User: Which surface of the target does this nanobody cover? The target is a TusA-related sulfurtransferase from Candidatus Planktophila limnetica.

Target: MKEIDARGLRCPQPIIELSKEVTFMQAGDQVMLHSDDPATEPDLVAWSRMTGNVFDKKSKDLFVITKLSER

Starting nanobody: QVQLVESGGGLVQAGGSLRLSCAASGFTSSRYIMYWYRQAPGKEREWVAAILSDDGKTRYADSVKGRFTISRDNAKNTVYLQMNSLKPEDTAVYYCNVLEVYDDGRSTTYWGQGTQVTVSA

In silico complex, binder last:
Amino acid sequence: MKEIDARGLRCPQPIIELSKEVTFMQAGDQVMLHSDDPATEPDLVAWSRMTGNVFDKKSKDLFVITKLSER
Amino acid sequence: QVQLVESGGGLVQAGGSLRLSCAASGFTSSRYIMYWYRQAPGKEREWVAAILSDDGKTRYADSVKGRFTISRDNAKNTVYLQMNSLKPEDTAVYYCNVLEVYDDGRSTTYWGQGTQVTVSA
Repeated sequence: MKEIDARGLRCPQPIIELSKEVTFMQAGDQVMLHSDDPATEPDLVAWSRMTGNVFDKKSKDLFVITKLSER
Repeated sequence: QVQLVESGGGLVQAGGSLRLSCAASGFTSSRYIMYWYRQAPGKEREWVAAILSDDGKTRYADSVKGRFTISRDNAKNTVYLQMNSLKPEDTAVYYCNVLEVYDDGRSTTYWGQGTQVTVSA
């Protein structure tokens, strides 16, 4: 599973880095996002609503992203 | 609680076939993605196949394309992995993995206990 290290970055940068990687993924693929910005989780909720992709918060600073959108 | 129970593993000769089943229960959502993973001795767990909930689209790792088929019986909440033309390299513990998807974009991952597949030369 690919990993994105966005620790130390702040809103909106963790989502920007995630979006870059997700663009090249296929539906069903997963990526790990490391982020210590408290804004990342609410940003992921909004991002999920806009894109149709989903996330699983594994810990305070770790999220698993699953691409569900064909787009 | 979501529970996943794999079955259908066993010992088979190279060139043979097996059908694995994963019976799932306890979902609170109607949207979920089902995966098969496997782990050979001394190796990392690797993805094998996926079946997406929306339209039943399937995806396979290159190492199993053309030999393995994932399918799903929604009435039984069961996913299958049909494994044909088995090779000794397919020897592994096979795991069912389910991603349950919620309306707010959150998801939760669940794993089964695994079923052993052994392919003898």

Expert: It covers target strands carrying Val54, Phe55, Asp56 and Thr66, the stretch from Gln26 to Asp29, loop residues Leu68 and Glu70, and a helix bearing Glu41. Numbering is sequential along each chain, with no antibody scheme. All structures and binding effects here come from a prediction model, not from experiments.

User: What does R59I do in the binder's CDR2?

Expert: Arg59 hydrogen-bonds to the target's Gln26 and Ala27 backbone and forms a salt bridge with its Asp29. With isoleucine, predicted affinity is much lower. No reliable pose emerges, probably because a hydrocarbon side chain cannot supply those polar links.

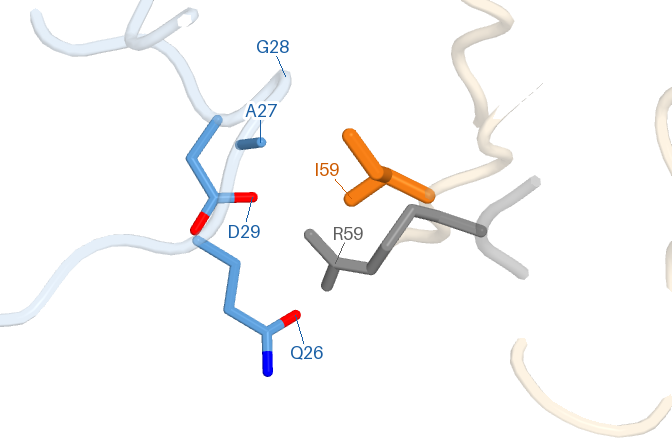
R59I beside target Gln26 to Asp29, with the old side chain gray, the new one orange and target residues blue. In every panel, a dashed line is a polar contact in that particular model; the description keeps to bonds found in a majority of the models.

User: And I33V/R106Y/S107A?

Expert: In CDR1, Ile33 rests on target Leu68. In CDR3, Arg106 contacts target Phe55 and pairs with Glu41, while Ser107 touches target Val54 and bonds to the Phe55 backbone. The combination is predicted to be advantageous and becomes the current lead.

Tyr106 hydrogen-bonds to target Glu41 and lies against Val45 as well as Phe55. Ala107 loses the side-chain bond but keeps the backbone pairing, and Val33 only grazes target Leu68. Broader packing by the tyrosine may explain the gain, but no mutation is tested alone.

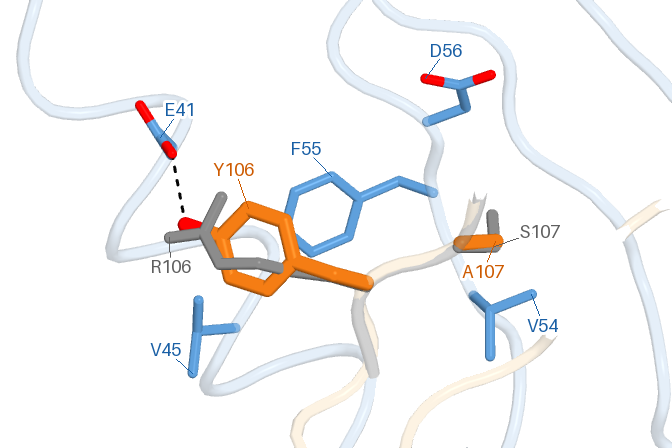
R106Y/S107A with target Glu41, Val45, Val54 and Phe55.

User: What about L52I in CDR2?

Expert: Leu52 now only brushes target Ala27 and Leu68. Predicted affinity is far lower for the variant, which has no dependable pose. Such light contacts do not explain so large a drop.

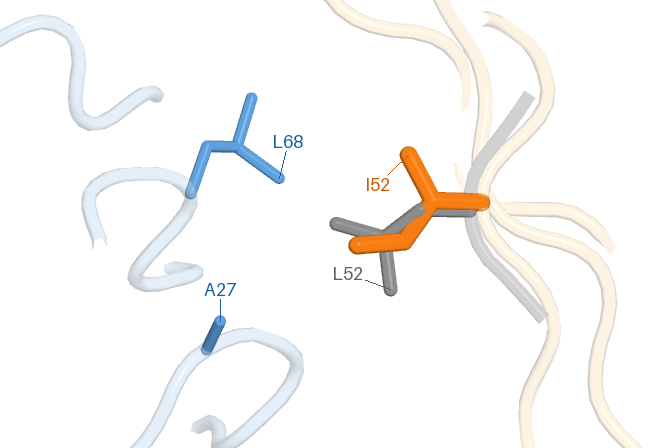
L52I overlaid on the earlier pose, near target Ala27 and Leu68.

User: How does G105E fare in CDR3?

Expert: Gly105 makes a backbone-to-backbone hydrogen bond with target Phe55. Glutamate is predicted to be severely damaging, leaving the binder's placement uncertain. A charged side chain may be hard to accommodate between the target's strand and helix.

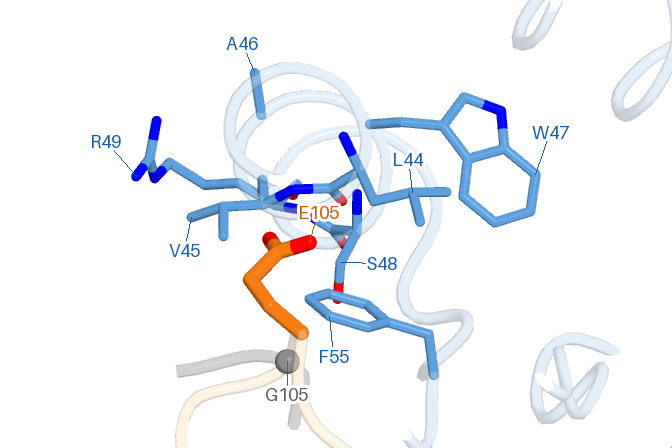
G105E overlaid on the earlier pose, with target Leu44 to Arg49 and Phe55.

User: And G105F?

Expert: This replaces the same glycine, bonded to target Phe55, and predicted affinity is again much lower. No convincing complex forms. The rigid ring may be too bulky here.

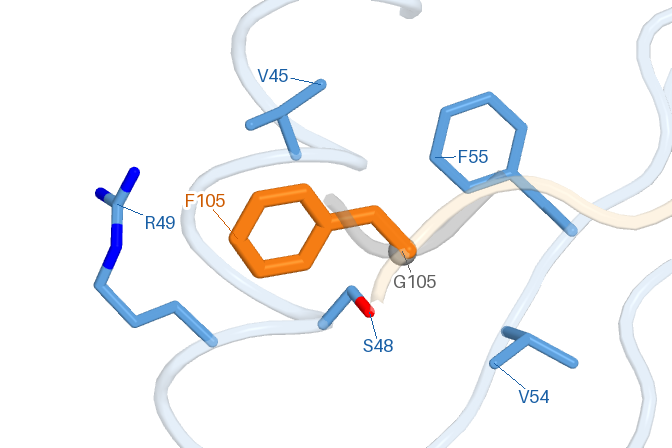
G105F with target Val45, Ser48, Arg49 and Phe55.

User: What happens with R59N/D104P/T108Y?

Expert: Arg59 engages target Gln26, Ala27 and Asp29, while Asp104 and Thr108 skim target Val45 and Asp56, respectively. This variant's predicted affinity is lower. Pro104 settles against target Val45 and binder Thr109 bonds to target Lys58, but Asn59 keeps only the Ala27 backbone bond, and binder Val101 leaves target Leu68. The losses, including a salt bridge, plausibly outweigh the gains.

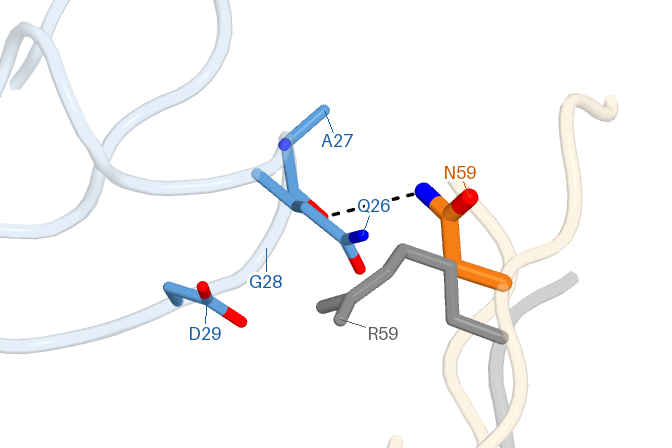
R59N with target Gln26, Ala27 and Asp29.

User: What about Y35V/L99Y/G105D?

Expert: Tyr35 bonds to the target's Gly28 backbone and leans on its Gln30, Leu99 sits against target Thr66, and Gly105 pairs with target Phe55. Together the mutations are predicted to be highly damaging. No trustworthy pose remains, and with three contact points changed, the cause cannot be singled out.

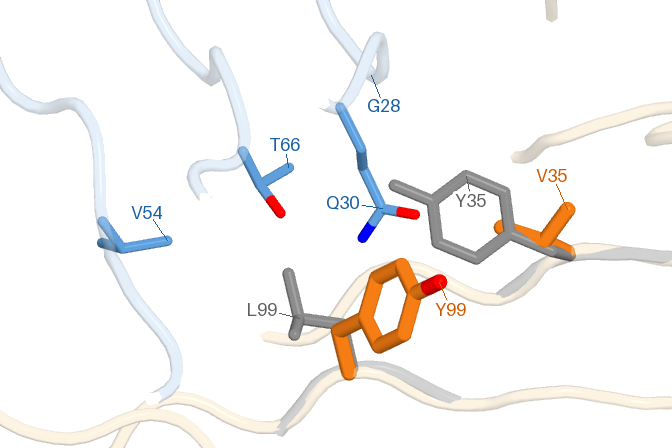
Y35V/L99Y overlaid on the earlier pose, with target Gly28, Gln30 and Thr66.

User: What does L52W do?

Expert: Leu52 has only marginal contact with target Ala27 and Leu68. Predicted affinity is lower with tryptophan. The binder adopts a different pose, with Trp52 against target Ala46, Arg49 and Met50, suggesting that the large ring suits that patch more than the original site.

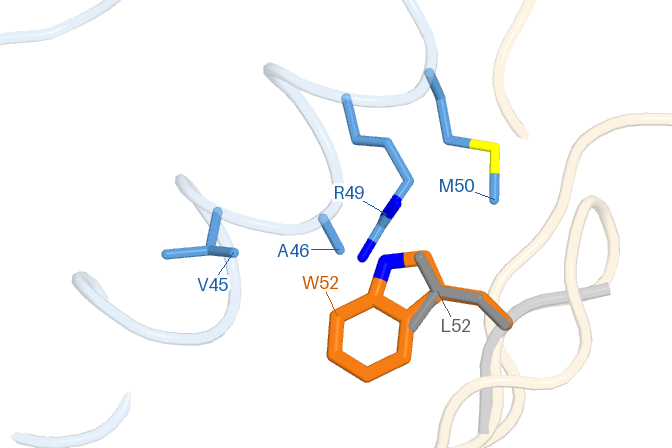
L52W with target Ala46, Arg49 and Met50, the old binder overlaid on the variant's pose.

User: And A107H?

Expert: Ala107 lies against target Val54 and pairs with the Phe55 backbone. Histidine is predicted to be very damaging, and the docking becomes uncertain. Where two backbones run this close, there is probably little room for a ring.

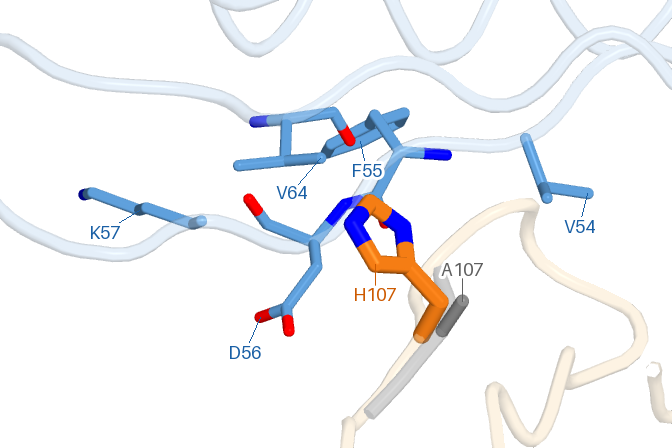
A107H overlaid on the earlier pose, with target Val54, Phe55, Asp56 and Val64.

User: How about D55N in CDR2?

Expert: The binder's Asp55 sits near target Glu70, and both are negatively charged. Predicted affinity is higher with asparagine, so this variant becomes the current lead. Asn55 hydrogen-bonds to Glu70, apparently turning repulsion into attraction with almost no change in size.

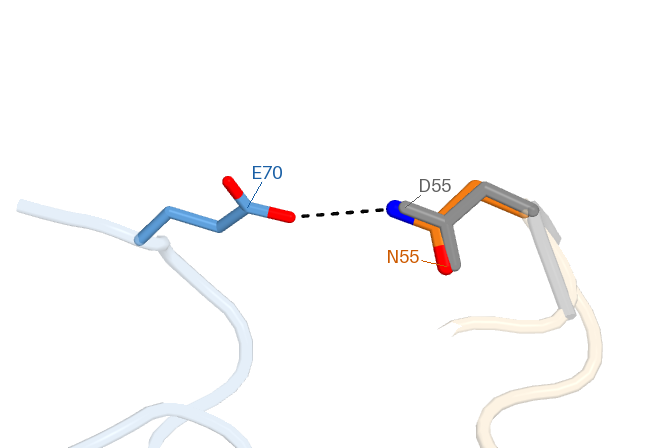
D55N with target Glu70.

User: What does Y35N do in CDR1?

Expert: Tyr35 reaches the target's Gly28 backbone and Gln30. Shortening it is predicted to be strongly damaging. Asn35 finds no stable partner, and although binder Arg59 gains packing against target Ala27, its salt bridge disappears, as does the bond from binder Asn55 to target Glu70. The tyrosine may therefore help position CDR2 as well.

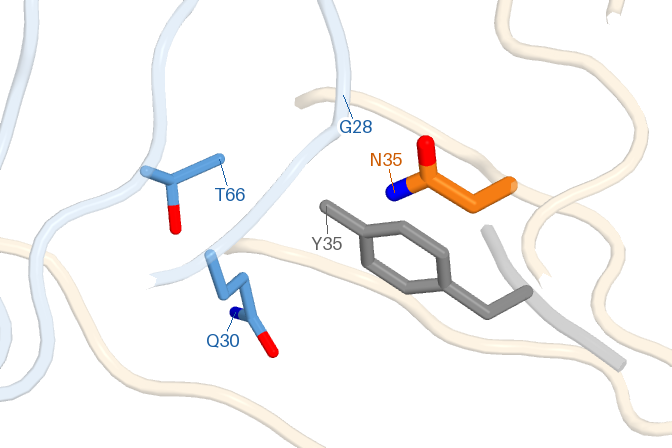
Y35N with target Gly28, Gln30 and Thr66.

User: And L52S/R59K/A107L?

Expert: In the current lead, Leu52 rests on target Ala27, Arg59 holds target Gln26, Ala27 and Asp29, and Ala107 meets target Val54 and Phe55. Predicted affinity is far lower, with no credible pose. Crowding at binder position 107 would fit the histidine result, but either other mutation could contribute.

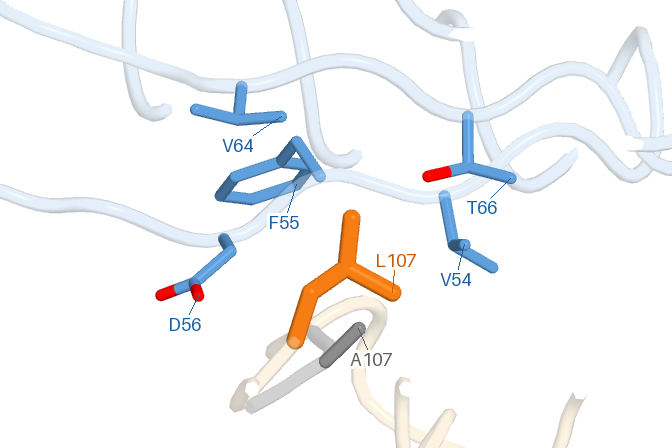
A107L overlaid on the earlier pose, with target Val54, Phe55, Val64 and Thr66.

User: What about G105I?

Expert: Gly105 still offers just its backbone bond to target Phe55. Isoleucine is predicted to be tolerated, with about the same affinity, and the current lead keeps glycine. Ile105 retains the bond and contacts target Val45, Ser48, Arg49 and Phe55, but binder Tyr106 loses target Glu41 and binder Val101 loses target Leu68, so the changes seem to cancel.

Glycine is thus not essential. Glutamate and phenylalanine may fare differently because of charge and shape, or because those variants lack D55N.

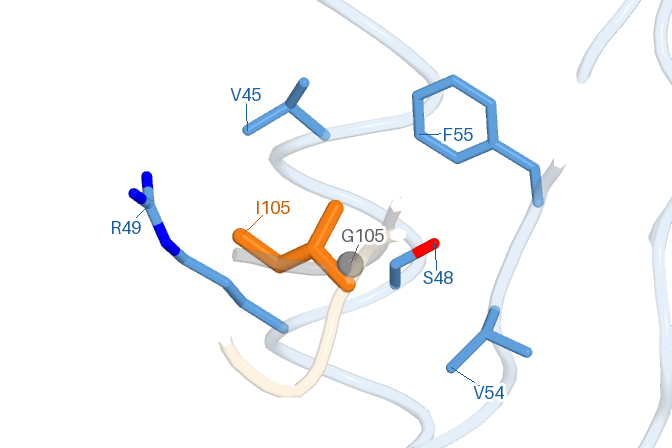
G105I with target Val45, Ser48, Arg49 and Phe55.

User: How does L52I/V101Y/Y106N fare?

Expert: Leu52 touches target Ala27, Val101 covers target Val54 and Leu68, and Tyr106 spans target Glu41, Val45 and Phe55. The set is predicted to be severely damaging, and the binder cannot be placed reliably. Added bulk at 101 or the missing ring at 106 could be responsible, though neither is isolated.

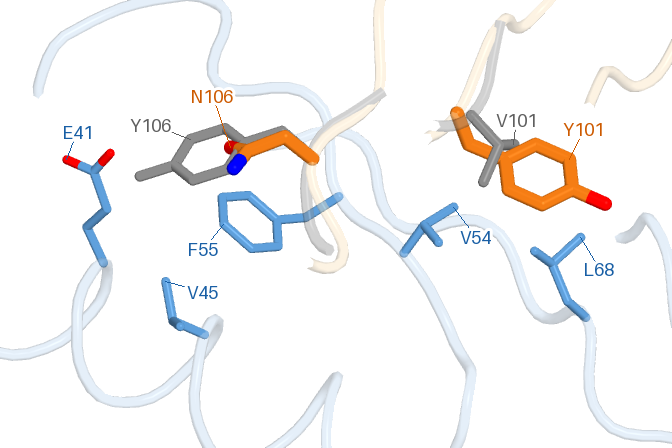
V101Y/Y106N with target Glu41, Val45, Val54, Phe55 and Leu68.

User: And L52I alone, on the current lead?

Expert: Leu52 lies against target Ala27. This time predicted affinity is higher, and the variant becomes the current lead. Ile52 touches the same alanine, so the contacts do not explain the gain. Only D55N separates this from the earlier L52I variant, which suggests that these neighboring CDR2 positions influence each other.

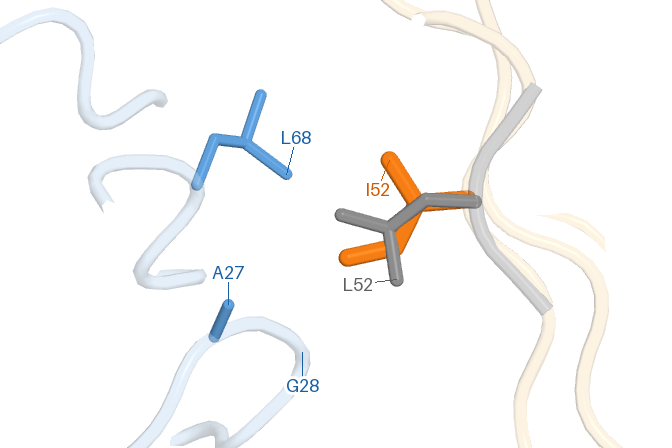
L52I with target Ala27, Gly28 and Leu68.

User: What does T109S do in CDR3?

Expert: Thr109 hydrogen-bonds to target Asp56 through both backbone and side chain. Serine is predicted to be advantageous and joins the current lead. Ser109 keeps only the backbone bond, so the side-chain bond appears dispensable, though the contacts give no reason for the improvement.

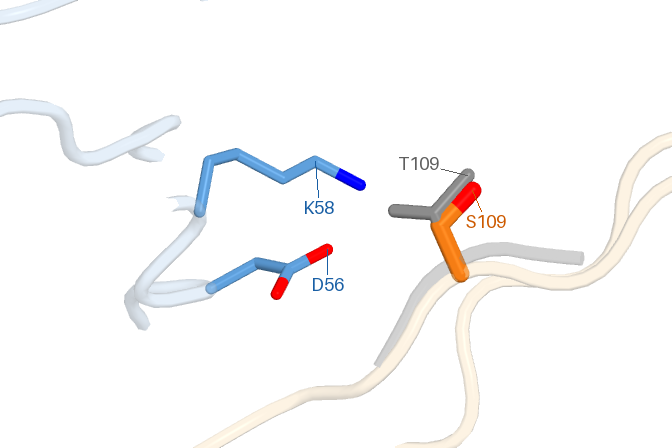
T109S with target Asp56 and Lys58.

User: How about L99S?

Expert: Leu99 presses against target Thr66. With serine, predicted affinity is much lower. Ser99 bonds to target Gln30 and binder Ser109 to target Lys58, while binder Asn55 loses target Glu70. The new hydrogen bonds seem a poor substitute for leucine's nonpolar packing.

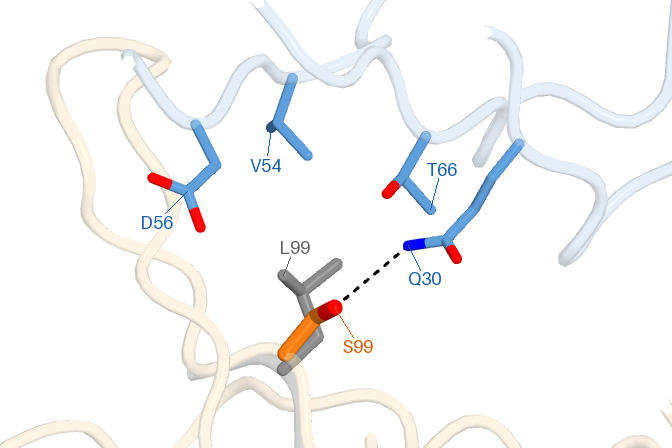
L99S with target Gln30, Val54, Asp56 and Thr66.

User: And R31L/L99Y/Y106W?

Expert: Arg31 in CDR1 grazes target Leu68, Leu99 meets target Thr66, and Tyr106 engages target Glu41, Val45 and Phe55. This variant is predicted to be very damaging. The pose changes: Leu31 lands on target Ala46, Arg49 and Met50, Tyr99 on target Cys11, Pro12, Ile15 and Asp43, and Trp106 on target Ile16. The larger rings may no longer fit the original site, but their separate effects are unknown.

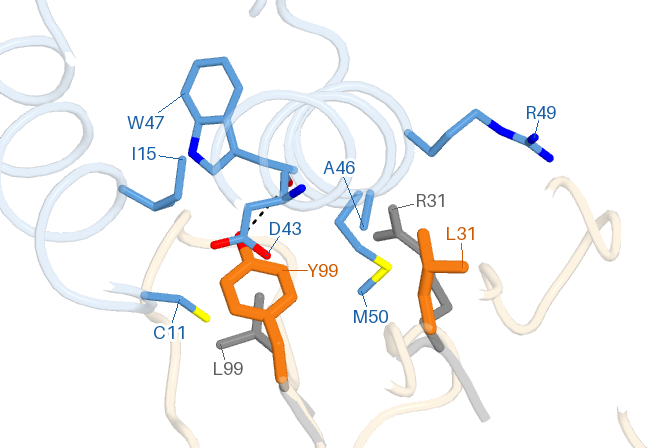
R31L/L99Y with target Cys11, Ile15, Asp43, Ala46 and Met50, the old binder overlaid on the variant's pose.

User: What about L99P?

Expert: This again replaces the leucine against target Thr66. Predicted affinity is far lower, and no clear pose emerges. Proline has less reach and no backbone NH, so it may both remove packing and distort the base of CDR3.

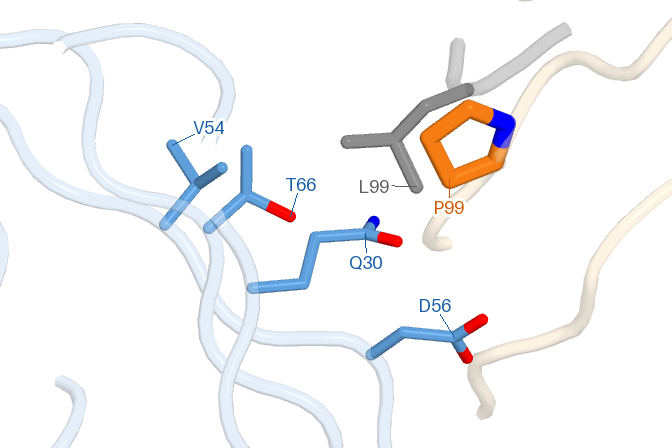
L99P overlaid on the earlier pose, with target Gln30, Val54 and Thr66.

User: Which design is best overall?

Expert: The one carrying I33V/L52I/D55N/R106Y/S107A/T109S. Its predicted affinity is much higher than the starting nanobody's, and its interface is modelled with confidence.

Final sequence: QVQLVESGGGLVQAGGSLRLSCAASGFTSSRYVMYWYRQAPGKEREWVAAIISDNGKTRYADSVKGRFTISRDNAKNTVYLQMNSLKPEDTAVYYCNVLEVYDDGYATSYWGQGTQVTVSA

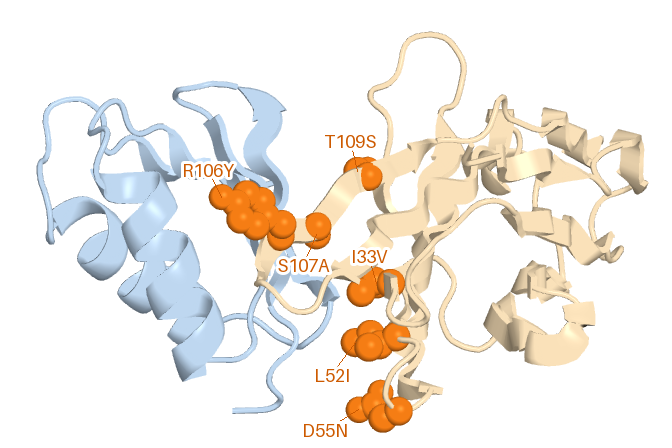
The whole final complex, with the target pale blue, the binder pale orange and side chains that differ from the start as orange spheres.

User: What does this target want from a binder?

Expert: The predictions favor a CDR3 that runs along the target's strand, with the backbones of binder positions 105 and 107 bonded to target Phe55, and that of 109 to target Asp56. Small residues suit these places: alanine at 107, serine at 109 and glycine at 105, where isoleucine is also tolerated in the one setting tried. Around them, the favored packing comes from Leu99 on target Thr66, Val101 on target Val54 and Leu68, and Tyr106 against the target's helix, with a hydrogen bond to its Glu41.

Elsewhere they favor polar partners: Tyr35 for target Gly28 and Gln30, Arg59 for target Ala27 and Asp29, and neutral Asn55 with positive Lys57 for target Glu70. Isoleucine at binder position 52 is favored only with Asn55 present.

They argue against a negative charge facing target Glu70, shortening binder Tyr35 or Arg59, putting serine or proline at 99, and adding bulk at 107. Tryptophan at 52 and glutamate or phenylalanine at 105 are also disfavored, at least in variants that still carry Asp55.